User: The target is a DUF3575 domain-containing protein from Flavobacteriaceae: MRKMYLTTIALFAIGFMVKAQENVIKVNPLALAFGTMEIGYERVLNQKQSFQVDLGYTTFSTGGSKYSGFGIGAQYRFYIQEGKHAPEGWFLAPVANYSSSKADNFKTTVLVAGGVGGYQWNWNPITLDLYGGPAFYSVKSDDTAFSYGFDGLGVRVGFSLGFAF

The starting design is a 93-residue minibinder: MSADYLLGEKPAKGTVKRKDKDGNPVTVEFTATVKQLPPGGEVEIEVEPPPDQDLDDDILAAIKAAKAKVVLPFAIGPQLLAIALKKLKDAAQ

Modelled complex:
């Protein structure tokens, strides 16, 4: 078990390191602690660019009411660090997000558009992704008897763990 | 996790449909201020009727009582806003 396992692990690691890591699947373990499942997928397009799609889902009940929400987001990443290339290093990215939340047939929609900067570590195959930046927020709520909306600036911060392959 | 923090207070407008004491439909306009309180994970919405609106005292009192404050352990922006807006709707009706 000792020599055979070490040889197998080494060959698997070598094969993994030789492949160009073009894909990263990401989760946010902190969001799970708050009842939100966030899954991200980043695809490397070339040595300096990638795109990412994020999906989020939340459900919980409080005070006899059921709350649920769905979100989809996208980023287009420009990896700017000399000597490194996607999906590793400093990056800048325009971002957009659409979220729709529902509480007892009362719907709220949030649109986000902004720009973030951050860093992605890659310890083959484990990644850590951390970013932040300014964003514009548009919030609308509607139902037959109630209408509400506002727009404003804010800050978006992101964090995820991923697996590169 | 994406966390979203609003910068400063955000002015907002809204309407709510109610019935007066005689059963006639009334659309009430209001203004509101949205802010996220430190250390985060808390959103407060305060509502005031616009000046120059001649409203029944009962309707005015309901609008002034309409208030939403939501606390979550860490800011999860759209969910926090959705909960706060639901509470505001319920209080205004």
């Amino acid at each position: 078990m000792r020599k055979m396992y070490l040889t197998t692990i080494a060959l698997f690691a070598i094969g993994f390191m030789v492949k160009a890591q073009e894909n990263v699947i990401k989760v946010n373990p902190l969001a799970l602690a708050f009842g939100t499942m966030e899954i991200g997928y980043e695809r490397v397009l070339n040595q300096k660019q990638s795109f990412q799609v994020d999906l989020g889902y939340t459900t919980f009940s409080t005070g006899g009411s059921k709350y649920s929400g769905f979100g989809i987001g996208a980023q287009y990443r420009f990896y700017i660090q000399e000597g490194k290339h996607a999906p590793e290093g400093w990056f800048l990215a325009p971002v957009a997000n659409y979220s729709s939340s529902k509480a007892d047939n009362f719907k709220t929609t949030v649109l986000v558009a902004g720009g973030v900067g951050g860093y992605q570590w890659n310890w083959n195959p484990i990644t850590l992704d951390l970013y932040g930046g300014p964003a514009f927020y548009s919030v609308k709520s509607d139902d037959t008897a109630f209408s509400y909306g506002f727009d404003g600036l804010g800050v978006r911060v992101g964090f995820s763990l991923g697996f590169a392959f | 996790m994406s966390a979203d923090y609003l910068l400063g207070e955000k002015p907002a407008k809204g309407t709510v449909k109610r019935k007066d004491k005689d059963g006639n439909p009334v659309t009430v306009e209001f203004t509101a201020t949205v802010k996220q309180l430190p250390p985060g994970g808390e959103v407060e919405i305060e509502v005031e009727p616009p000046p120059d609106q001649d409203l029944d005292d009962d309707i005015l009192a309901a609008i002034k009582a309409a208030k939403a404050k939501v606390v979550l352990p860490f800011a999860i922006g759209p969910q926090l806003l959705a909960i706060a807006l639901k509470k505001l709707k319920d209080a205004a009706q």

Where does it sit?

Expert: Mostly on the target's strands. Binder strands 1 and 2 pair with the target backbone between Ala145 and Phe159, around the rings of target Phe146, Tyr148 and Phe150. Binder helix 2 lies across target Phe60, Tyr67 and Phe106, and the preceding loop meets target Phe34. All structures and effects here come from comparing computed predictions, not from measurements.

User: For the first trial, is L6H with L88I enhancing, neutral or detrimental?

Expert: Detrimental to predicted affinity. Binder Leu6 rests against target Tyr137 and Phe150, and binder Leu88 against target Phe146 and Tyr148. A polar histidine or a β-branched isoleucine may fit these rings poorly, but the variant cannot be placed reliably. The start remains the reference, meaning the best design so far.

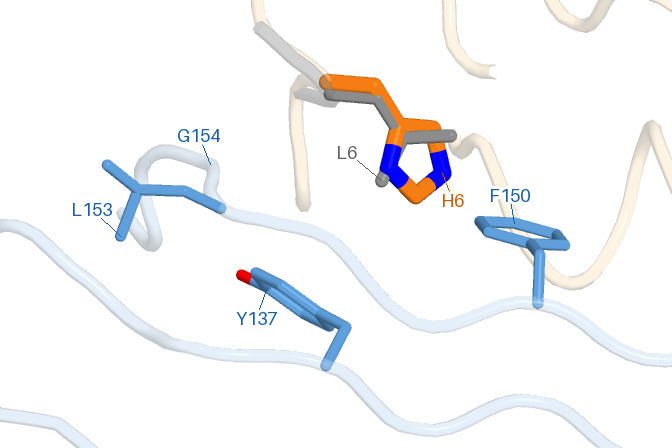
L6H beside target Tyr137, Phe150, Leu153 and Gly154, with the old side chain gray, the new one orange and target residues blue. These views use one predicted model apiece and draw its polar contacts as dashes; some don't hold up in repeat predictions, and the text doesn't count them.

User: What happens to binding with T15L and I76Y?

Expert: It is predicted to be roughly unchanged. Binder position 15 keeps its backbone hydrogen bond to target Ser147, and loop residue 76 meets target Phe34 with either side chain. Helix 2 trades a few contacts.

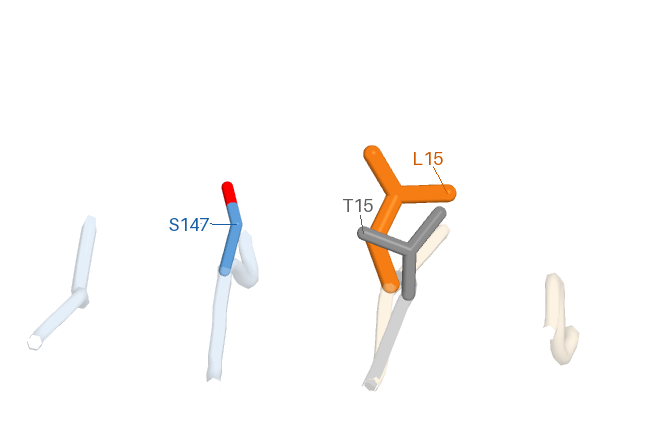
T15L beside target Ser147.

User: Where does M1L with K13Y stand?

Expert: Level with the reference, as modelled. Binder Leu1 exchanges target Ala31 and Phe34 for neighbours including Lys26 and Glu38. Both positions keep their backbone pairing, to target Phe159 and Gly149, which may matter more than their side chains.

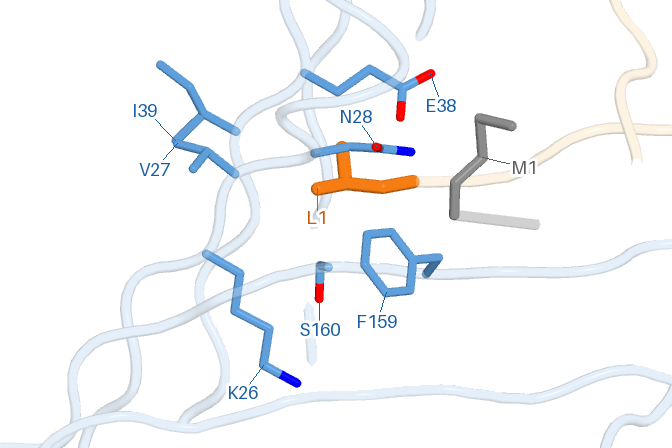
M1L near target Lys26, Asn28, Glu38 and Phe159, with the old binder laid onto the new pose.

User: Does A12G make the binder stickier?

Expert: Yes, far stickier by prediction, and it becomes the reference. In strand 2, binder Ala12 presses on target Tyr148 and Phe150, whereas glycine only grazes them. Losing the methyl probably lets the binder settle closer: its Ala32 gains a backbone hydrogen bond to target Tyr148, and its Leu85 reaches target Ser141.

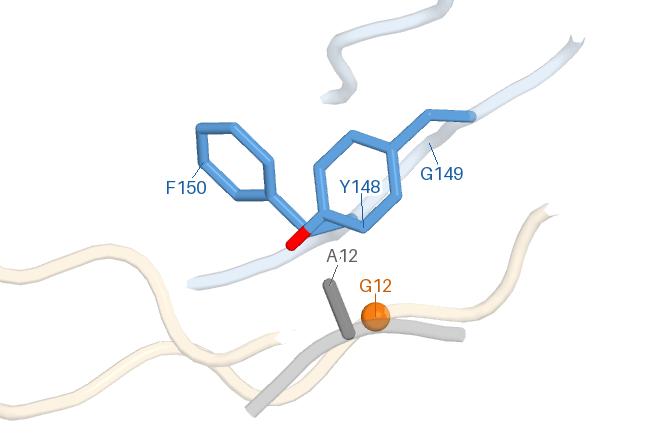
A12G beside target Tyr148, Gly149 and Phe150.

User: How would you classify T15N with Q93L?

Expert: Neutral in the predictions. Binder Asn15 retains the backbone bond to target Ser147. The terminal Leu93 makes fuller contact with target Ala145, without evident benefit.

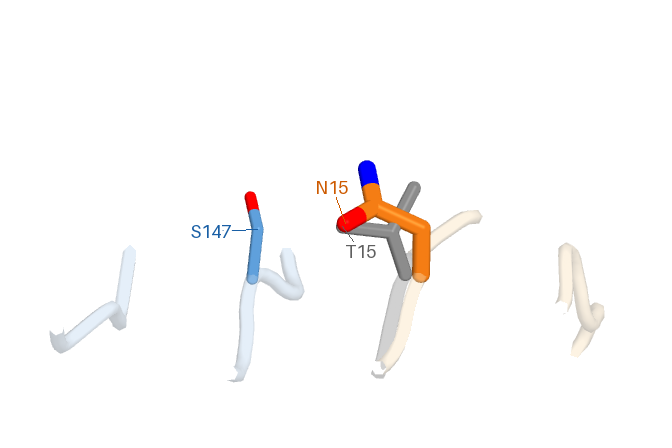
T15N beside target Ser147.

User: What happens if we go with A3L?

Expert: Computed binding hardly moves. This strand 1 residue holds target Val157 through its backbone, and the larger side chain adds no contact.

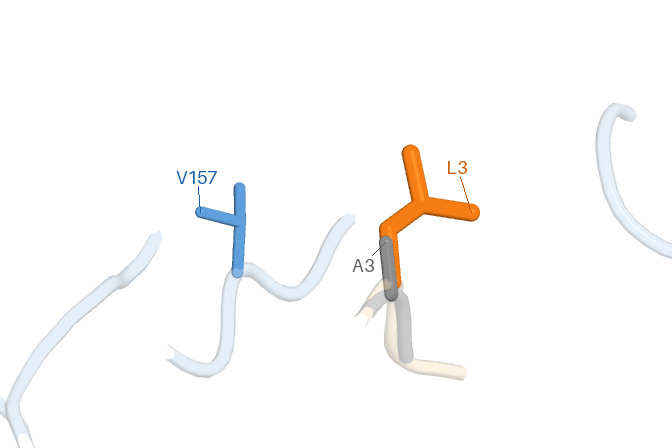
A3L beside target Val157.

User: Where does Y5L with F30I rank?

Expert: Behind the reference in predicted binding. Binder position 5 still pairs with target Val155, but in strand 3, Ile30 touches only target Phe146, where Phe30 also reaches target Tyr148. Lost aromatic packing is a plausible cause, though neither substitution is tested alone.

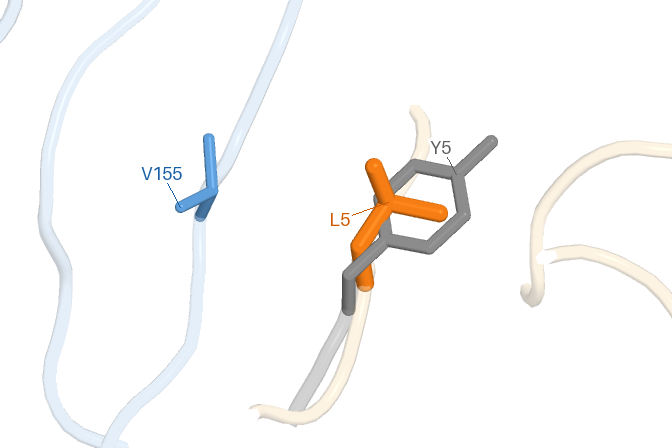
Y5L beside target Val155.

User: Is the binder stickier with L85R?

Expert: No, it is predicted to be far less sticky. Leu85 on helix 2 nestles among target Phe106, Ser141 and Tyr148. Arginine finds no stable partner, and binder Lys86 and Lys89 lose contacts too. This largely aromatic patch seems unsuited to a long, charged side chain.

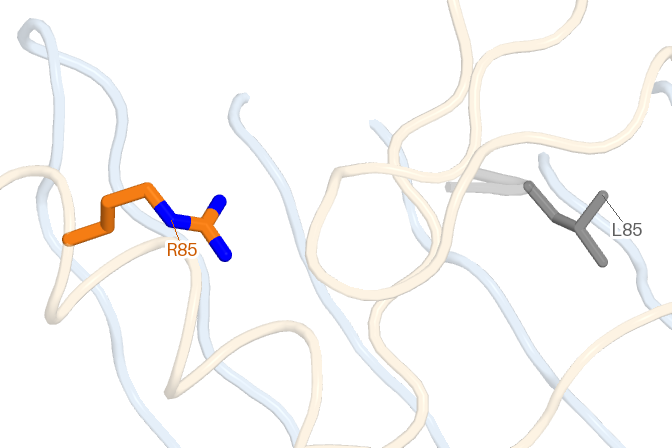
L85R, with the old binder laid onto the new pose.

User: Is G12Y with G14L enhancing, neutral or detrimental?

Expert: Strongly detrimental, as computed. Both binder glycines lie lightly against the target strand around Tyr148, so bulky replacements probably obstruct strand pairing. The variant has no dependable pose to confirm that.

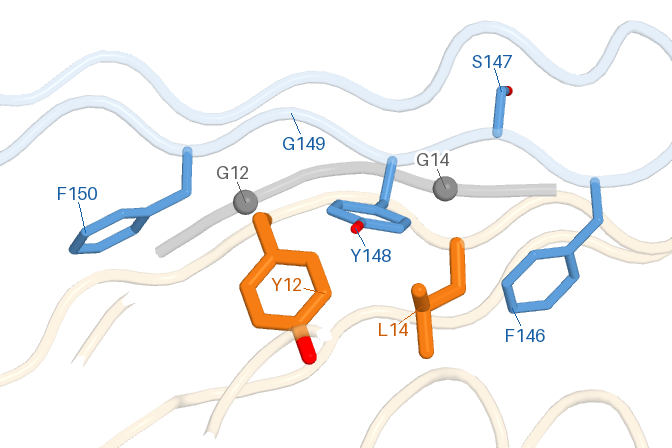
G12Y and G14L beside target Phe146 through Phe150.

User: What does A3F do to binding?

Expert: Very little, by prediction. Like leucine, phenylalanine simply keeps the backbone bond to target Val157, suggesting that side-chain size matters little here.

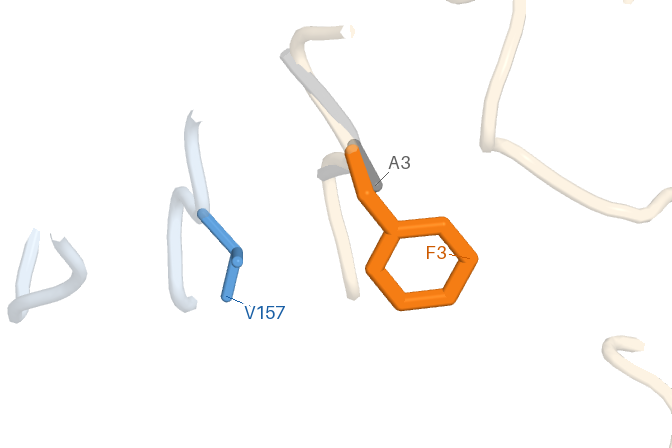
A3F beside target Val157.

User: Where does I76P with I83V stand?

Expert: Far ahead in modelled binding, so both join the reference. Binder Ile76 has no persistent contact in the previous reference, while Pro76 and neighbouring Ala75 both meet target Phe34. On helix 2, Val83 keeps isoleucine's partners, target Phe60, Thr62 and Tyr67. Proline may stiffen the loop and the smaller valine may fit more easily, but this trial cannot separate them.

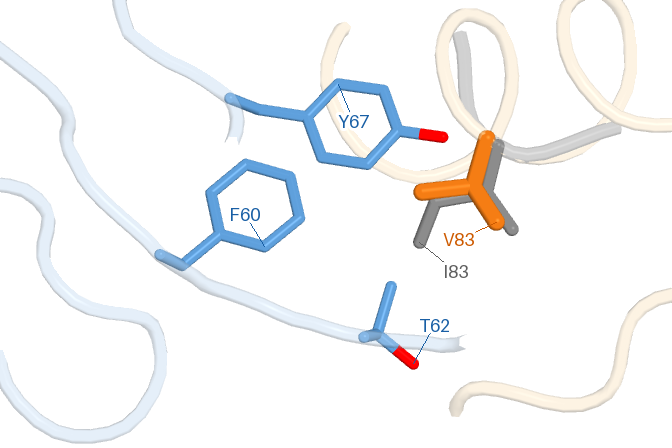
I83V beside target Phe60, Thr62 and Tyr67.

User: Do F74R and K86H make it stickier?

Expert: No, much less sticky in the model. Binder Arg74 still meets target Phe34, but puts a charge where two rings had touched. Binder His86 hydrogen-bonds to target Tyr67, giving up lysine's bond to target Ser65 and contact with Ala103, perhaps for lack of reach. Either change could be responsible.

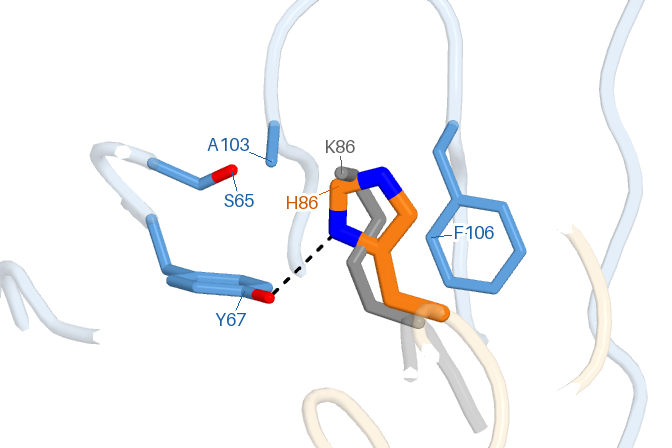
K86H beside target Ser65, Tyr67, Ala103 and Phe106.

User: How do you classify A3I with G77L?

Expert: Enhancing for predicted affinity, and both are carried forward. Binder Ile3 keeps the backbone bond to target Val157. On helix 2, Leu77 reaches target Tyr137, where glycine offers no lasting contact, and binder Leu81 gains target Val139, although some other contacts go. The added hydrophobic packing is the likelier cause, given the neutral trials at position 3, but it is not isolated.

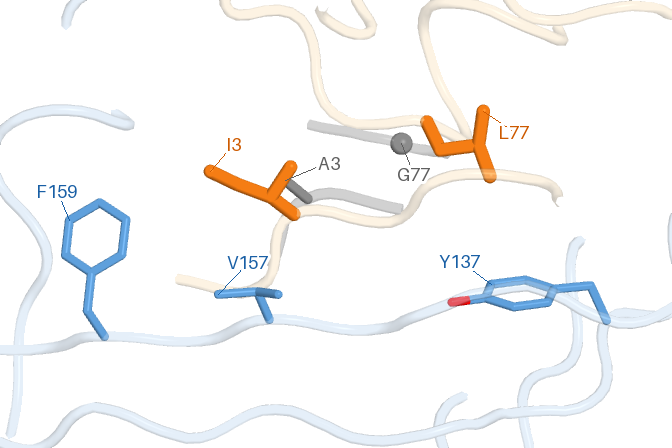
A3I and G77L with target Tyr137, Val157 and Phe159.

User: What happens with L81T and V83I?

Expert: Predicted binding gets much weaker. Binder Leu81 lies against target Val139 and Phe150, which the shorter, polar threonine scarcely reaches. Binder Ile83 loses target Thr62, and other helix contacts shift. Poorer hydrophobic packing probably contributes, though both substitutions may share the cost.

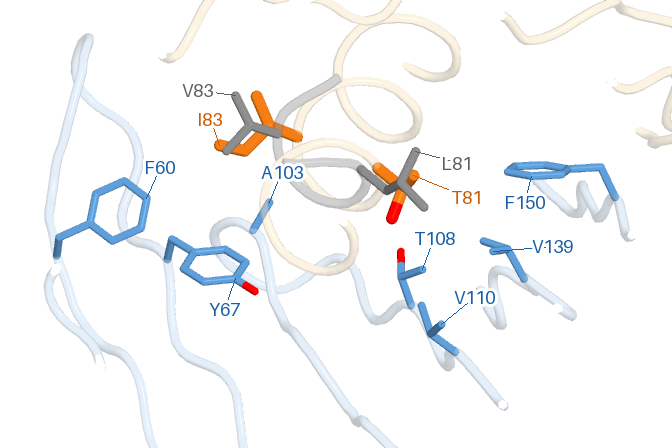
L81T and V83I with target Phe60, Tyr67, Val139 and Phe150.

User: How does K10Q with K89Y compare with the reference?

Expert: It is predicted to fall behind. Binder Gln10 stays against target Phe150 and Gly152 but loses lysine's hydrogen bond to the backbone of target Leu153. Binder Tyr89 replaces a salt bridge to target Asp143 with a hydrogen bond. Either lysine's charged tip may matter.

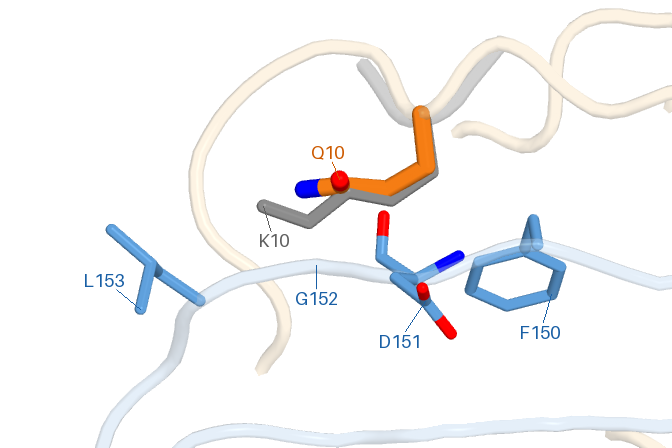
K10Q beside target Phe150 through Leu153.

User: Does Q79M make it stickier?

Expert: No, about equally sticky as modelled. On helix 2, methionine keeps target Thr58 and Phe60 and trades Phe34 for Tyr67 and Ser68. Binder Ala82 and Val83 lose contacts, possibly offsetting any gain.

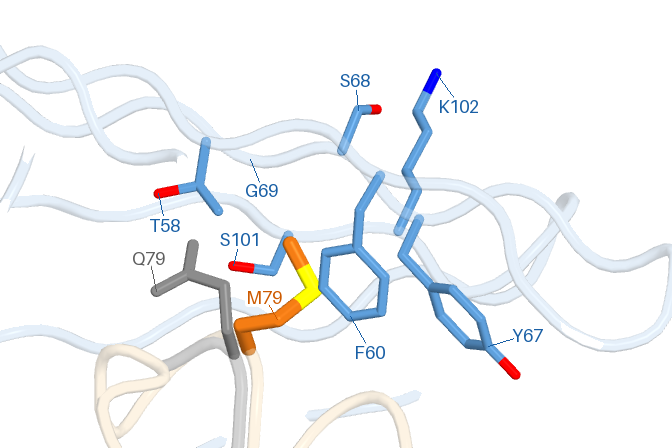
Q79M beside target Thr58, Phe60, Tyr67 and Ser68.

User: Is A82M enhancing, neutral or detrimental?

Expert: Neutral for computed affinity. Binder Ala82 touches target Tyr67 and Thr108, and methionine adds target Ser101, Lys102, Ala103 and Phe106. Binder Lys86 and Lys89 lose some packing, but the contacts do not clearly explain why the wider reach brings nothing.

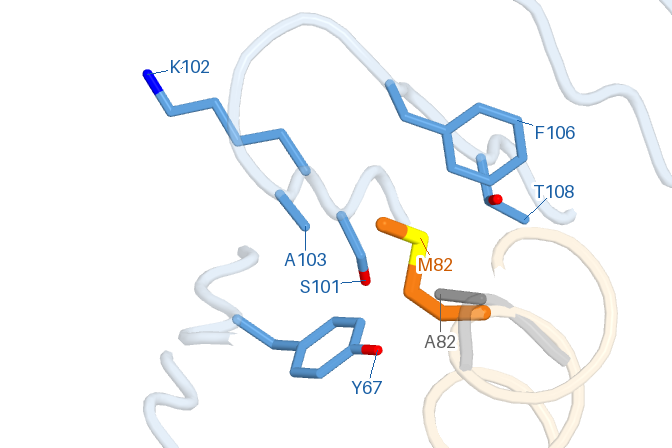
A82M among target Tyr67, Ser101, Ala103, Phe106 and Thr108.

User: What happens if we go with G14N and Q79G?

Expert: Binding is expected to weaken. Binder Asn14 gains target Phe146 and Tyr148 and a hydrogen bond to the backbone of Ser147, yet binder Phe30 loses those same rings, as if displaced. Binder Gly79 gives up glutamine's contacts with target Phe34, Thr58 and Phe60. Either loss could account for it.

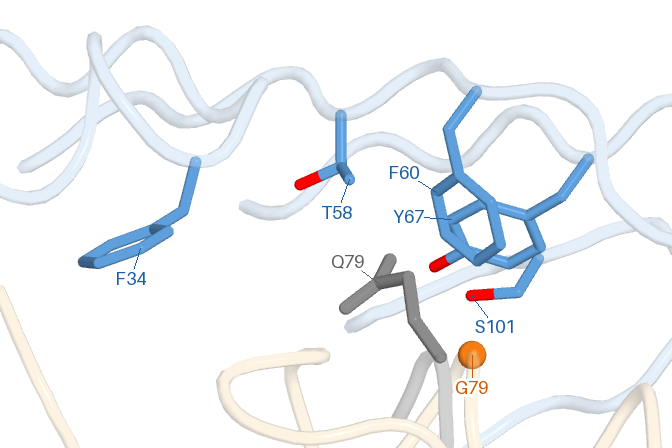
Q79G with target Phe34, Thr58, Phe60, Tyr67 and Ser101.

User: Which design is best overall?

Expert: The one carrying A3I, A12G, I76P, G77L and I83V, predicted to bind far better than the start: MSIDYLLGEKPGKGTVKRKDKDGNPVTVEFTATVKQLPPGGEVEIEVEPPPDQDLDDDILAAIKAAKAKVVLPFAPLPQLLAVALKKLKDAAQ

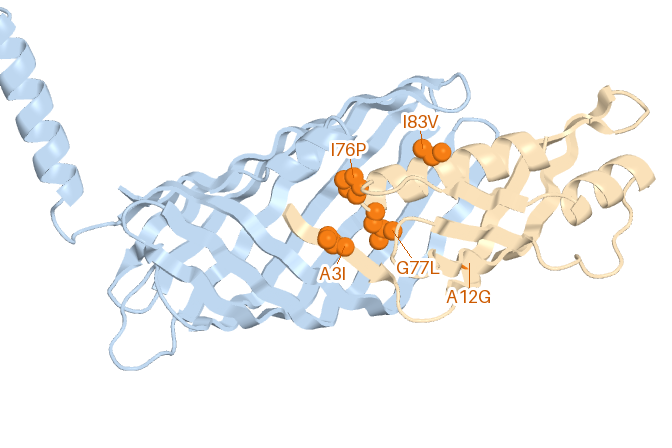
The whole final complex, with the target pale blue, the binder pale orange and side chains that differ from the start as orange spheres.

User: What does this target want from a binder?

Expert: The predictions favor close backbone pairing along binder strands 1 and 2, with glycine at 12 and probably at 14. Positions 1, 3, 13 and 15 pair through the backbone and tolerate the substitutions tried.

They also favor hydrophobic side chains against the target's rings. Binder Leu85 is the clearest case, and paired substitutions suggest the same for Leu6, Phe30, Leu77 and Leu81, while supporting Pro76 together with Val83. Lysines at binder positions 10, 86 and 89 appear worth keeping for their polar links to target Leu153, Ser65 and Asp143.

The predictions argue against arginine at 85 and, less directly, against crowding 12 and 14, putting a charge at 74 or shortening 81. Extra contact alone, as at 82, brings no predicted gain.